The starting design was an 83-residue minibinder set against the beta subunit of a bacterial indolepyruvate ferredoxin oxidoreductase.

Target sequence: MKQQIIVSGIGGQGALFVTRVIAQAAVDQGIPVLTSETHGMAQRGGTVISTIKVGSFASPLIRTGQADVGLLLWENNLSVHRPLMKSDGVLVLNAAAAGEGIRLDASAIARKLGNAVLANLVLLGCAVRHNALFCDEQACIAAITRLAPERFVDQNLQAFAEGLHG

Starting binder: GIVLSKPMEDFLEKLRDLGMSIKPVKAENEDGKIRDAVKAVPKTEEALKKMKKILPPEINTSDLPDPQVITDYEKGEITLILN

Modelled complex:
């Protein structure tokens, strides 16, 4: 199986953690995965873009029109990523207003949970709810549990569950 | 030659301590352009197993200046695009 995924947001939204969770889910299932992450942008509050290519790929680059899934923590990045999306690709966006793609106000849900940073895992849960990703609920729970700092595992899992079930 | 910043040199030394070998390569960046890069490749089965399970805490790329980091989890390889 093969899946090409874009994860994006702005600095501080945890796009890179979501990238690692999805990559870990692939590793846990014995599926080859190649990621590309830009780390310096997160410290500057600018656009953060990661790619995840699940399956056997030689290059981390997602070519024009080839992305199967876009997970956008910052709605304003949509115009940047749209050219990379397949025409039938799935977009899952953190957004309060109606519009293109599957939308959930993950930021509002995260604030109700007491931590705005949790929007990243709420959005991931939403993606799994809509079967956008190769990995299921249990694969994501296992990956989050493995990767999150022990003291934050429960709140991260709660955020994921809110997106999955809300 | 390639001139590496102190934070990059320190990061590469941590990778060597984990049992990785470092070599210069050419690699395609996120814009499709070929750039100078360095690739860390596991020298031992132990290093490979560490890289494939979960990135060890010693592999913290958040302090590197503007690098694109490419991780091949199947091979346990890391490529750092040099700016």
């Amino acid at each position: 199986m093969k899946q090409q995924i874009i994860v994006s947001g702005i600095g501080g939204q945890g796009a890179l953690f979501v990238t690692r969770v999805i990559a870990q889910a692939a590793v846990d299932q014995g599926i080859p995965v190649l990621t590309s992450e830009t780390h310096g942008m997160a410290q500057r509050g600018g656009t953060v873009i990661s790619t995840i290519k699940v399956g056997s790929f030689a290059s981390p680059l997602i070519r024009t029109g080839q992305a199967d899934v876009g997970l956008l923590l910052w709605e304003n990045n949509l115009s940047v990523h749209r050219p990379l999306m397949k025409s039938d690709g799935v977009l899952v966006l953190n957004a309060a207003a109606a519009g293109e793609g599957i939308r959930l106000d993950a930021s509002a849900i995260a604030r109700k949970l007491g931590n705005a940073v949790l929007a990243n895992l709420v959005l991931l849960g939403c993606a799994v709810r809509h079967n956008a990703l190769f990995c299921d609920e249990q694969a994501c729970i296992a990956a989050i549990t493995r990767l999150a700092p022990e003291r934050f595992v429960d709140q991260n899992l709660q955020a994921f569950a809110e997106g999955l079930h809300g | 030659g390639i001139v590496l910043s102190k934070p990059m040199e320190d990061f590469l030394e941590k990778l060597r301590d984990l049992g990785m070998s470092i070599k210069p390569v050419k690699a395609e960046n996120e814009d499709g352009k070929i750039r100078d890069a360095v690739k860390a490749v596991p020298k031992t089965e132990e290093a490979l197993k560490k890289m494939k399970k979960i990135l060890p805490p010693e592999i913290n790329t958040s302090d590197l200046p503007d690098p694109q980091v490419i991780t091949d989890y199947e091979k346990g390889e890391i490529t750092l695009i040099l700016n």

Every structure here, and every gain, loss or tie in binding, was computed rather than measured.

The binder's third strand lay alongside a target strand, with Val69, Thr71 and the following loop residue Tyr73 making backbone hydrogen bonds to target Glu37, Thr35 and Val33. The binder's second helix rested against target Arg20 and Leu147, and its Glu28 and Asp66 formed salt bridges with target Arg63 and Arg44. Each mutant was built from the parent sequence, meaning the best design so far, and its replacements were carried forward only if it improved on that sequence.

The first mutant carried Lys53→Tyr in the second helix, where the lysine had only grazed target Gln24. With this replacement, predicted binding stayed steady. The tyrosine packed against target Val27 and gained a backbone hydrogen bond with Gln24, but these contacts apparently added little.

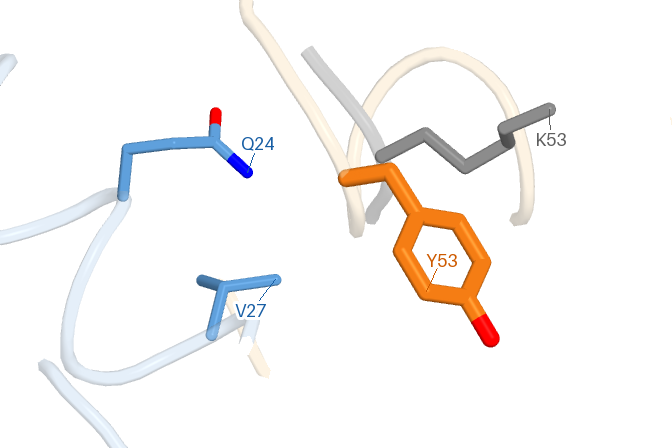
Lys53→Tyr beside target Gln24 and Val27, with the old side chain gray, the new one orange and target residues blue. Throughout, dashed lines are the polar contacts of just the one model drawn; the description keeps to bonds found in a majority of the models.

Glu28→Asn in the first strand came with the loop replacements Asp66→Leu and Tyr73→Ile. The acids had paired with target Arg63 and Arg44, and the tyrosine had covered target Ala23, Val27, Val33 and Thr35. This form was predicted to perform far worse than the parent sequence. No reliable bound arrangement emerged, so lost charge pairing and lost ring packing were both possible causes.

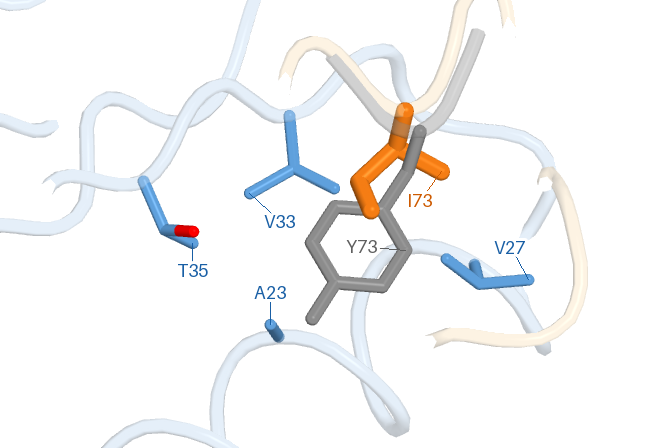
Tyr73→Ile with target Ala23, Val27, Val33 and Thr35.

Glu28→Ile on its own replaced the acid that had hydrogen-bonded to target Ser59 and paired with Arg63. Computed affinity held. The isoleucine found no lasting partner, which suggested that those polar contacts were dispensable.

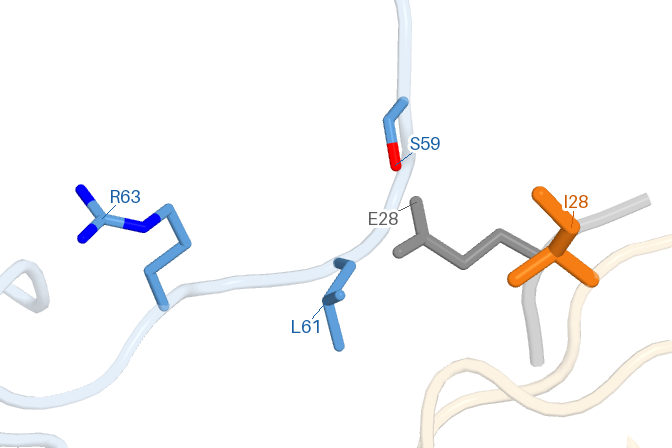
Glu28→Ile near target Ser59, Leu61 and Arg63.

Asp72→Leu and Tyr73→Val altered the end of the third strand, where the aspartate had leaned on target Leu34 and the tyrosine on the patch around Val27. The pair sharply reduced predicted affinity. The binder could not be placed with confidence; valine was perhaps too short to stand in for tyrosine, although the leucine could also have contributed.

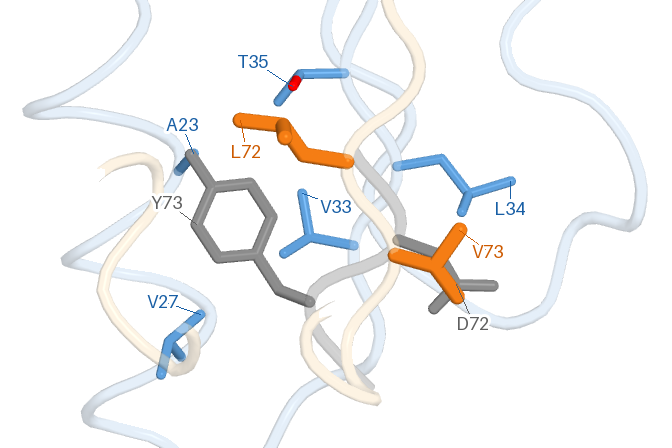
Tyr73→Val and Asp72→Leu with target Ala23, Val27, Val33, Leu34 and Thr35.

Val69→Thr changed a third-strand residue that had paired with the backbone of target Glu37 and packed against His39. The mutant was predicted to be affinity-enhancing and became the parent sequence. Threonine kept both contacts and added a hydrogen bond to His39. It has nearly the shape of valine, with a hydroxyl in place of a methyl, so it probably satisfied the histidine without disturbing the fit.

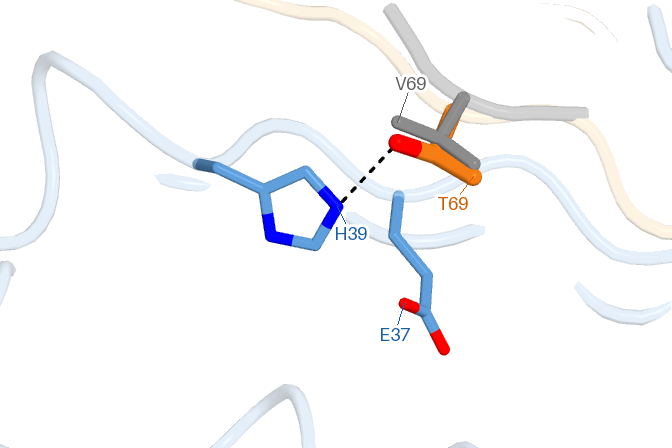
Val69→Thr beside target Glu37 and His39.

Ser62→His altered a loop residue that now only brushed target Gln43, while Gln68→Asn shortened a third-strand side chain that had hydrogen-bonded to target Ser36. Introducing both gave much looser predicted binding. The histidine scarcely reached target Leu16, and the asparagine only skimmed Glu37, Thr38 and His39. Position 68 may have needed a firm contact of some kind, but its effect was not isolated.

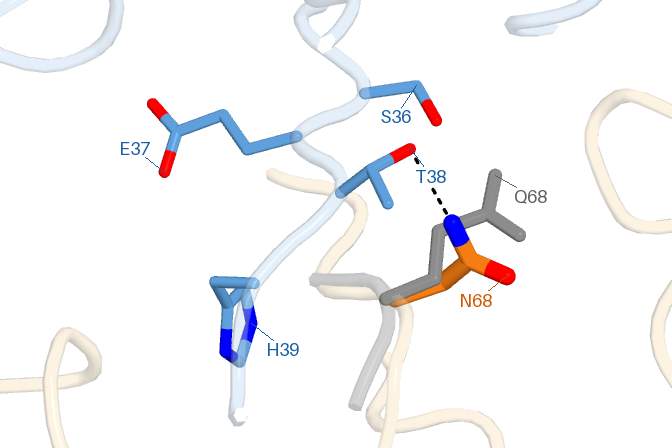
Gln68→Asn with target Ser36, Glu37, Thr38 and His39.

Thr61→Asn in the loop and Thr69→His in the strand replaced residues that had both packed against target His39, with Thr69 also hydrogen-bonding to it. In the model, this form performed far worse than the parent sequence. Asn61 lost steady contact, while His69 still touched His39 but directed its hydrogen bonds to target Glu37. Binder Asn60 also gained a bond to target Arg20. The new bonds seemingly could not repay what was lost around His39.

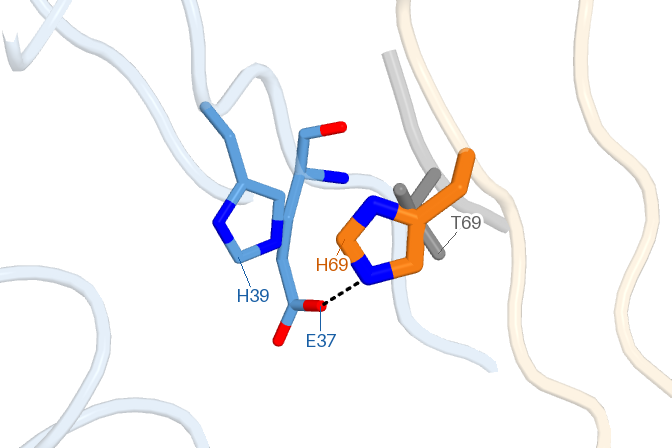
Thr69→His beside target Glu37 and His39.

Thr71→Leu changed a third-strand residue that had met target Thr35 backbone to backbone. Predicted affinity was essentially unchanged. Leucine kept the same hydrogen bond, consistent with a position that worked mainly through its backbone.

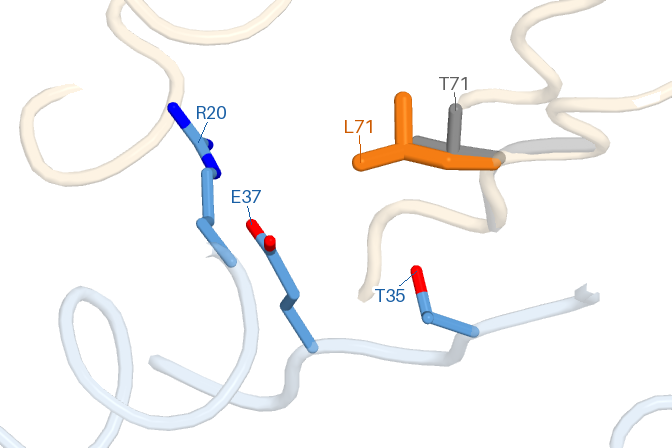
Thr71→Leu near target Arg20, Thr35 and Glu37.

Pro56→Asp fell in the second helix, where the proline had no persistent contact with the target. The replacement reduced modelled affinity. Aspartate made no steady contact either, so the contacts did not explain the loss; proline's rigidity may have helped shape this part of the binder.

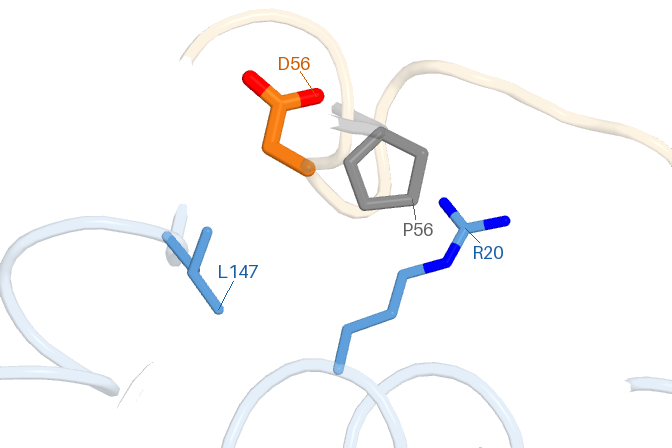
Pro56→Asp with target Arg20 and Leu147.

Thr69→Ile exchanged the strand residue hydrogen-bonded to target His39 for a nonpolar one. The mutant was computed to be affinity-lowering. Backbone pairing with target Glu37 survived, but the bond and packing with His39 disappeared. Contacts gained by binder Glu28 with target Ser59 and by binder Ile70 with target Leu34 did not compensate, strengthening the case for the threonine hydroxyl.

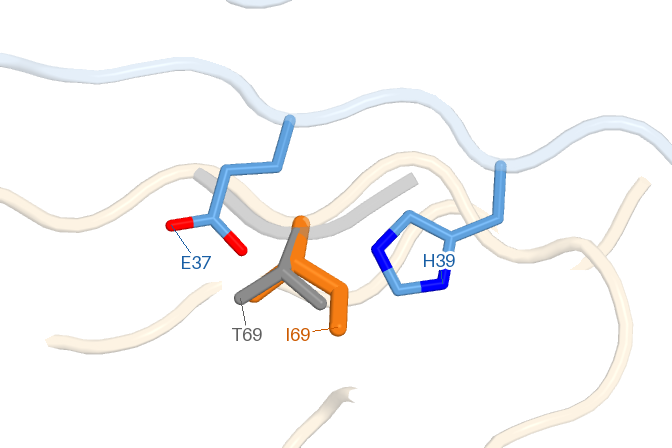
Thr69→Ile beside target Glu37 and His39.

Tyr73→Arg replaced the loop residue whose ring had lain across target Ala23, Val27, Val33 and Thr35. Predicted binding became far looser. Arginine retained the backbone bond, packed against Val27 and Val33 and hydrogen-bonded to target Gln24, while binder Ile54 reached target Arg146. Contact with Ala23 and Thr35 was lost, however, and a flexible, charged chain probably suited this largely nonpolar patch poorly.

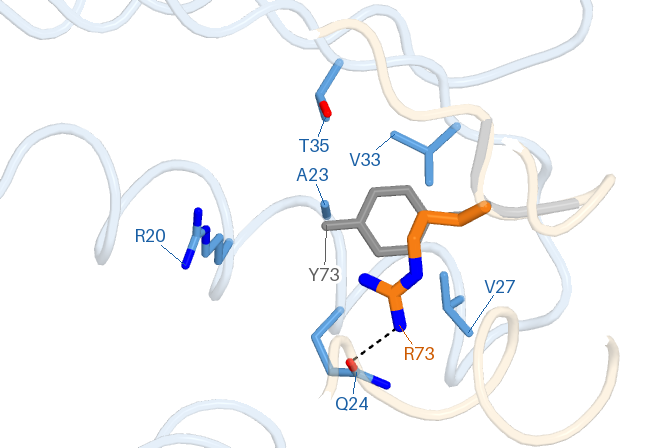
Tyr73→Arg among target Arg20, Ala23, Gln24, Val27, Val33 and Thr35.

Pro57→Met in the second helix was combined with Ile70→Met in the third strand. The proline had lacked a steady partner, and the isoleucine had touched target Pro60. This form was predicted to outperform the parent sequence and took its place. Met57 packed against target Arg146 and Leu147, and Met70 spanned target Ser36 and Pro60. Elsewhere, binder Glu28 and Pro56 met target Leu61 and Gln24, respectively, and binder Glu30 paired with target Arg44. The long, adaptable methionines plausibly filled open space, though neither could be credited alone.

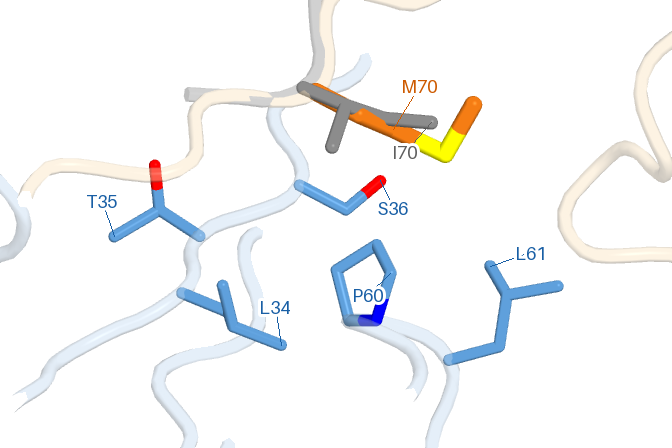
Ile70→Met with target Leu34, Thr35, Ser36, Pro60 and Leu61.

Glu30→Gln, Arg35→Lys and Asp66→Phe came together. In the binder's loops, Glu30 had paired with target Arg44 and Asp66 by now only grazed target His39; Arg35, in its second strand, had no regular partner. Computed affinity increased, making this the parent sequence. Gln30 packed against target Ile49, while Lys35 and Phe66 engaged no more than their predecessors. Binder Asn60 and Thr61 took over contact with target Arg20 from Pro56 and Ile59, with Thr61 giving up a backbone bond to His39. A neutral amide may have sat more comfortably beside Ile49 than an acid would, but the loop shift could also have mattered.

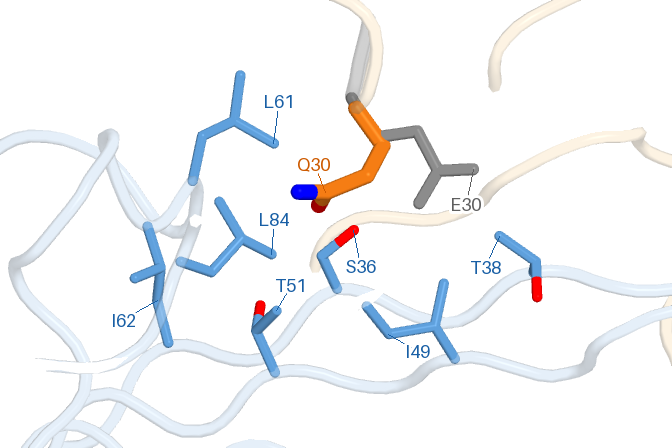
Glu30→Gln near target Thr38, Ile49, Thr51 and Leu61.

Thr69→Ile, Met70→Ile and Thr71→Ser rewrote a stretch of the third strand. The threonines had paired with target Glu37 and Thr35, Thr69 had also bonded to His39, and the methionine had touched Ser36, Pro60 and Leu61. Together, the replacements reduced predicted affinity. Strand pairing persisted, but Ile69 lost His39 and Ile70 lost Leu61. Binder Leu64 also lost its backbone bond to His39, and a bond to target Arg20 moved from binder Thr61 to Ile59. The missing hydroxyl at position 69 was a likely contributor, given its earlier result alone.

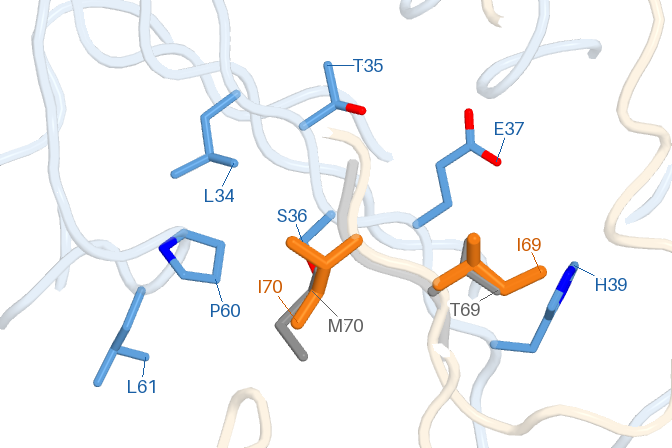
Thr69→Ile and Met70→Ile with target Ser36, Glu37, His39, Pro60 and Leu61.

Another mutant combined Thr61→Ile, Thr69→Ile and Tyr73→Gly, at positions that had engaged target Arg20, His39 and the Val27 patch, respectively. Introducing them gave much looser modelled binding. Ile61 hardly reached Arg20, Ile69 touched His39 without hydrogen-bonding to it, and Gly73 kept only its backbone bond, although binder Thr71 gained a bond to target Thr35. Stripping away the tyrosine side chain probably accounted for a good part of the loss.

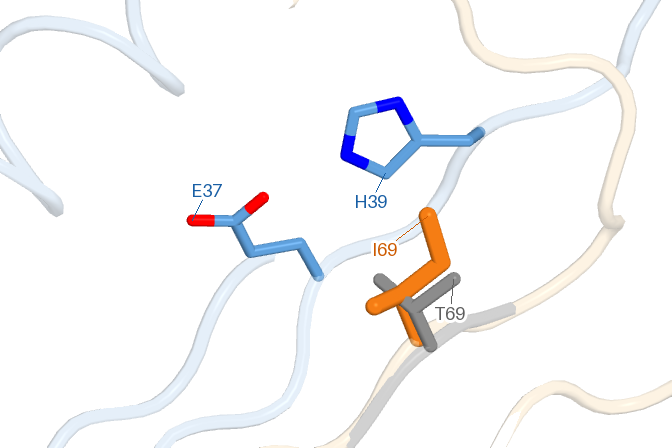
Thr69→Ile with target Glu37 and His39.

Gln30→Val, Phe66→Tyr and Asp72→Glu changed residues that had, in turn, packed against target Ile49, brushed His39 and leaned on Leu34. This form was predicted to perform worse than the parent sequence. Val30 touched target Thr38 instead, and Glu72 stayed on Leu34. Tyr66 packed against His39, and both it and binder Thr69 gained backbone bonds there. The cost may have come from leaving Ile49, or from the binder's loop, where Asn60 and Thr61 lost contacts with target Arg20 and Leu64 lost its bond to His39.

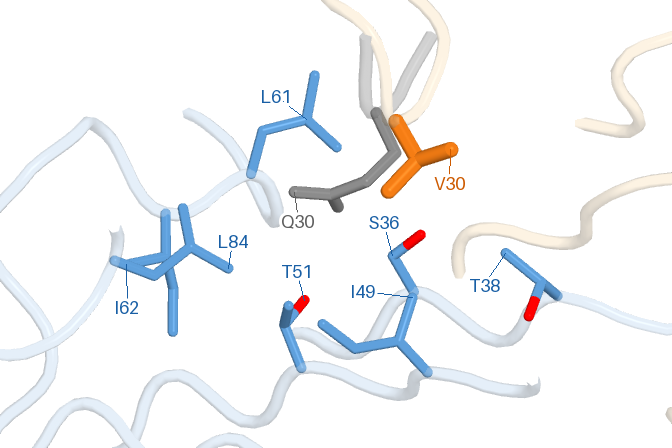
Gln30→Val near target Thr38, Ile49, Thr51 and Leu61.

Asp72→Met and Tyr73→Phe replaced the neighbours that had rested on target Leu34 and the Val27 patch. As a result, computed affinity fell steeply. Both new residues kept the old contacts, which left the drop unexplained. The tyrosine hydroxyl, the aspartate's charge or both may have mattered.

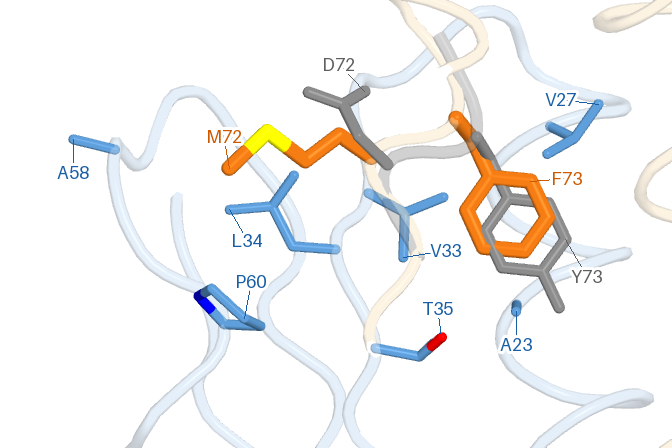
Tyr73→Phe and Asp72→Met with target Ala23, Val27, Val33, Leu34 and Thr35.

Asp63→His changed a loop residue lying against target His39, and Gln68→Phe replaced the strand residue hydrogen-bonded to target Ser36. The mutant was predicted to be affinity-preserving, so the parent sequence stayed. His63 packed against target Leu16 and Gln43, and Phe68 spread across target Ser36, Glu37, Thr38 and Leu61. Broader packing may have offset the lost hydrogen bond.

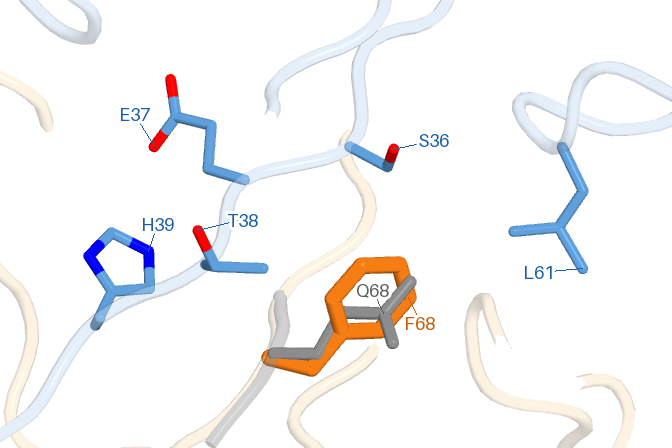
Gln68→Phe with target Ser36, Glu37, Thr38, His39 and Leu61.

The best design overall carried Glu30→Gln, Arg35→Lys, Pro57→Met, Asp66→Phe, Val69→Thr and Ile70→Met. It was predicted to bind far better than the starting design, with a confidently modelled interface.

Final binder: GIVLSKPMEDFLEKLRDLGMSIKPVKAENQDGKIKDAVKAVPKTEEALKKMKKILPMEINTSDLPFPQTMTDYEKGEITLILN

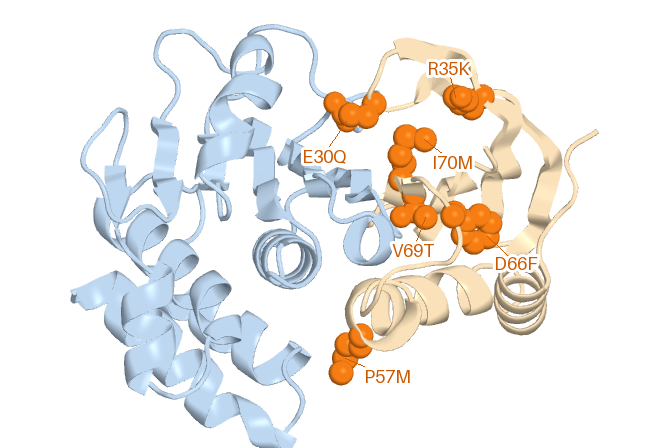
The whole final complex, with the target pale blue, the binder pale orange and the side chains that differ from the start as orange spheres.

The predictions favored a binder whose backbone paired with target Val33, Thr35 and Glu37, with the clearest side-chain preferences at two positions. Position 69 wanted threonine, small and able to hydrogen-bond to target His39, and position 73 wanted tyrosine over the patch formed by target Ala23, Val27, Val33 and Thr35. Methionine at 70, reaching target Ser36, Pro60 and Leu61, and glutamine at 30, against target Ile49, were also favored, though only tested alongside other replacements. The same caution applied to binder Met57, whose contacts did not persist in the final model.

Binder positions 28, 53 and 71 tolerated the replacements tried, and position 68 appeared to accept either a hydrogen-bonding glutamine or a well-packed ring. The predictions argued against a purely nonpolar side chain at 69, aspartate in place of Pro56, and any of the tested substitutes for Tyr73. They also favored leaving Asp72 in place, since every mutant that changed it fared worse, although none changed it alone.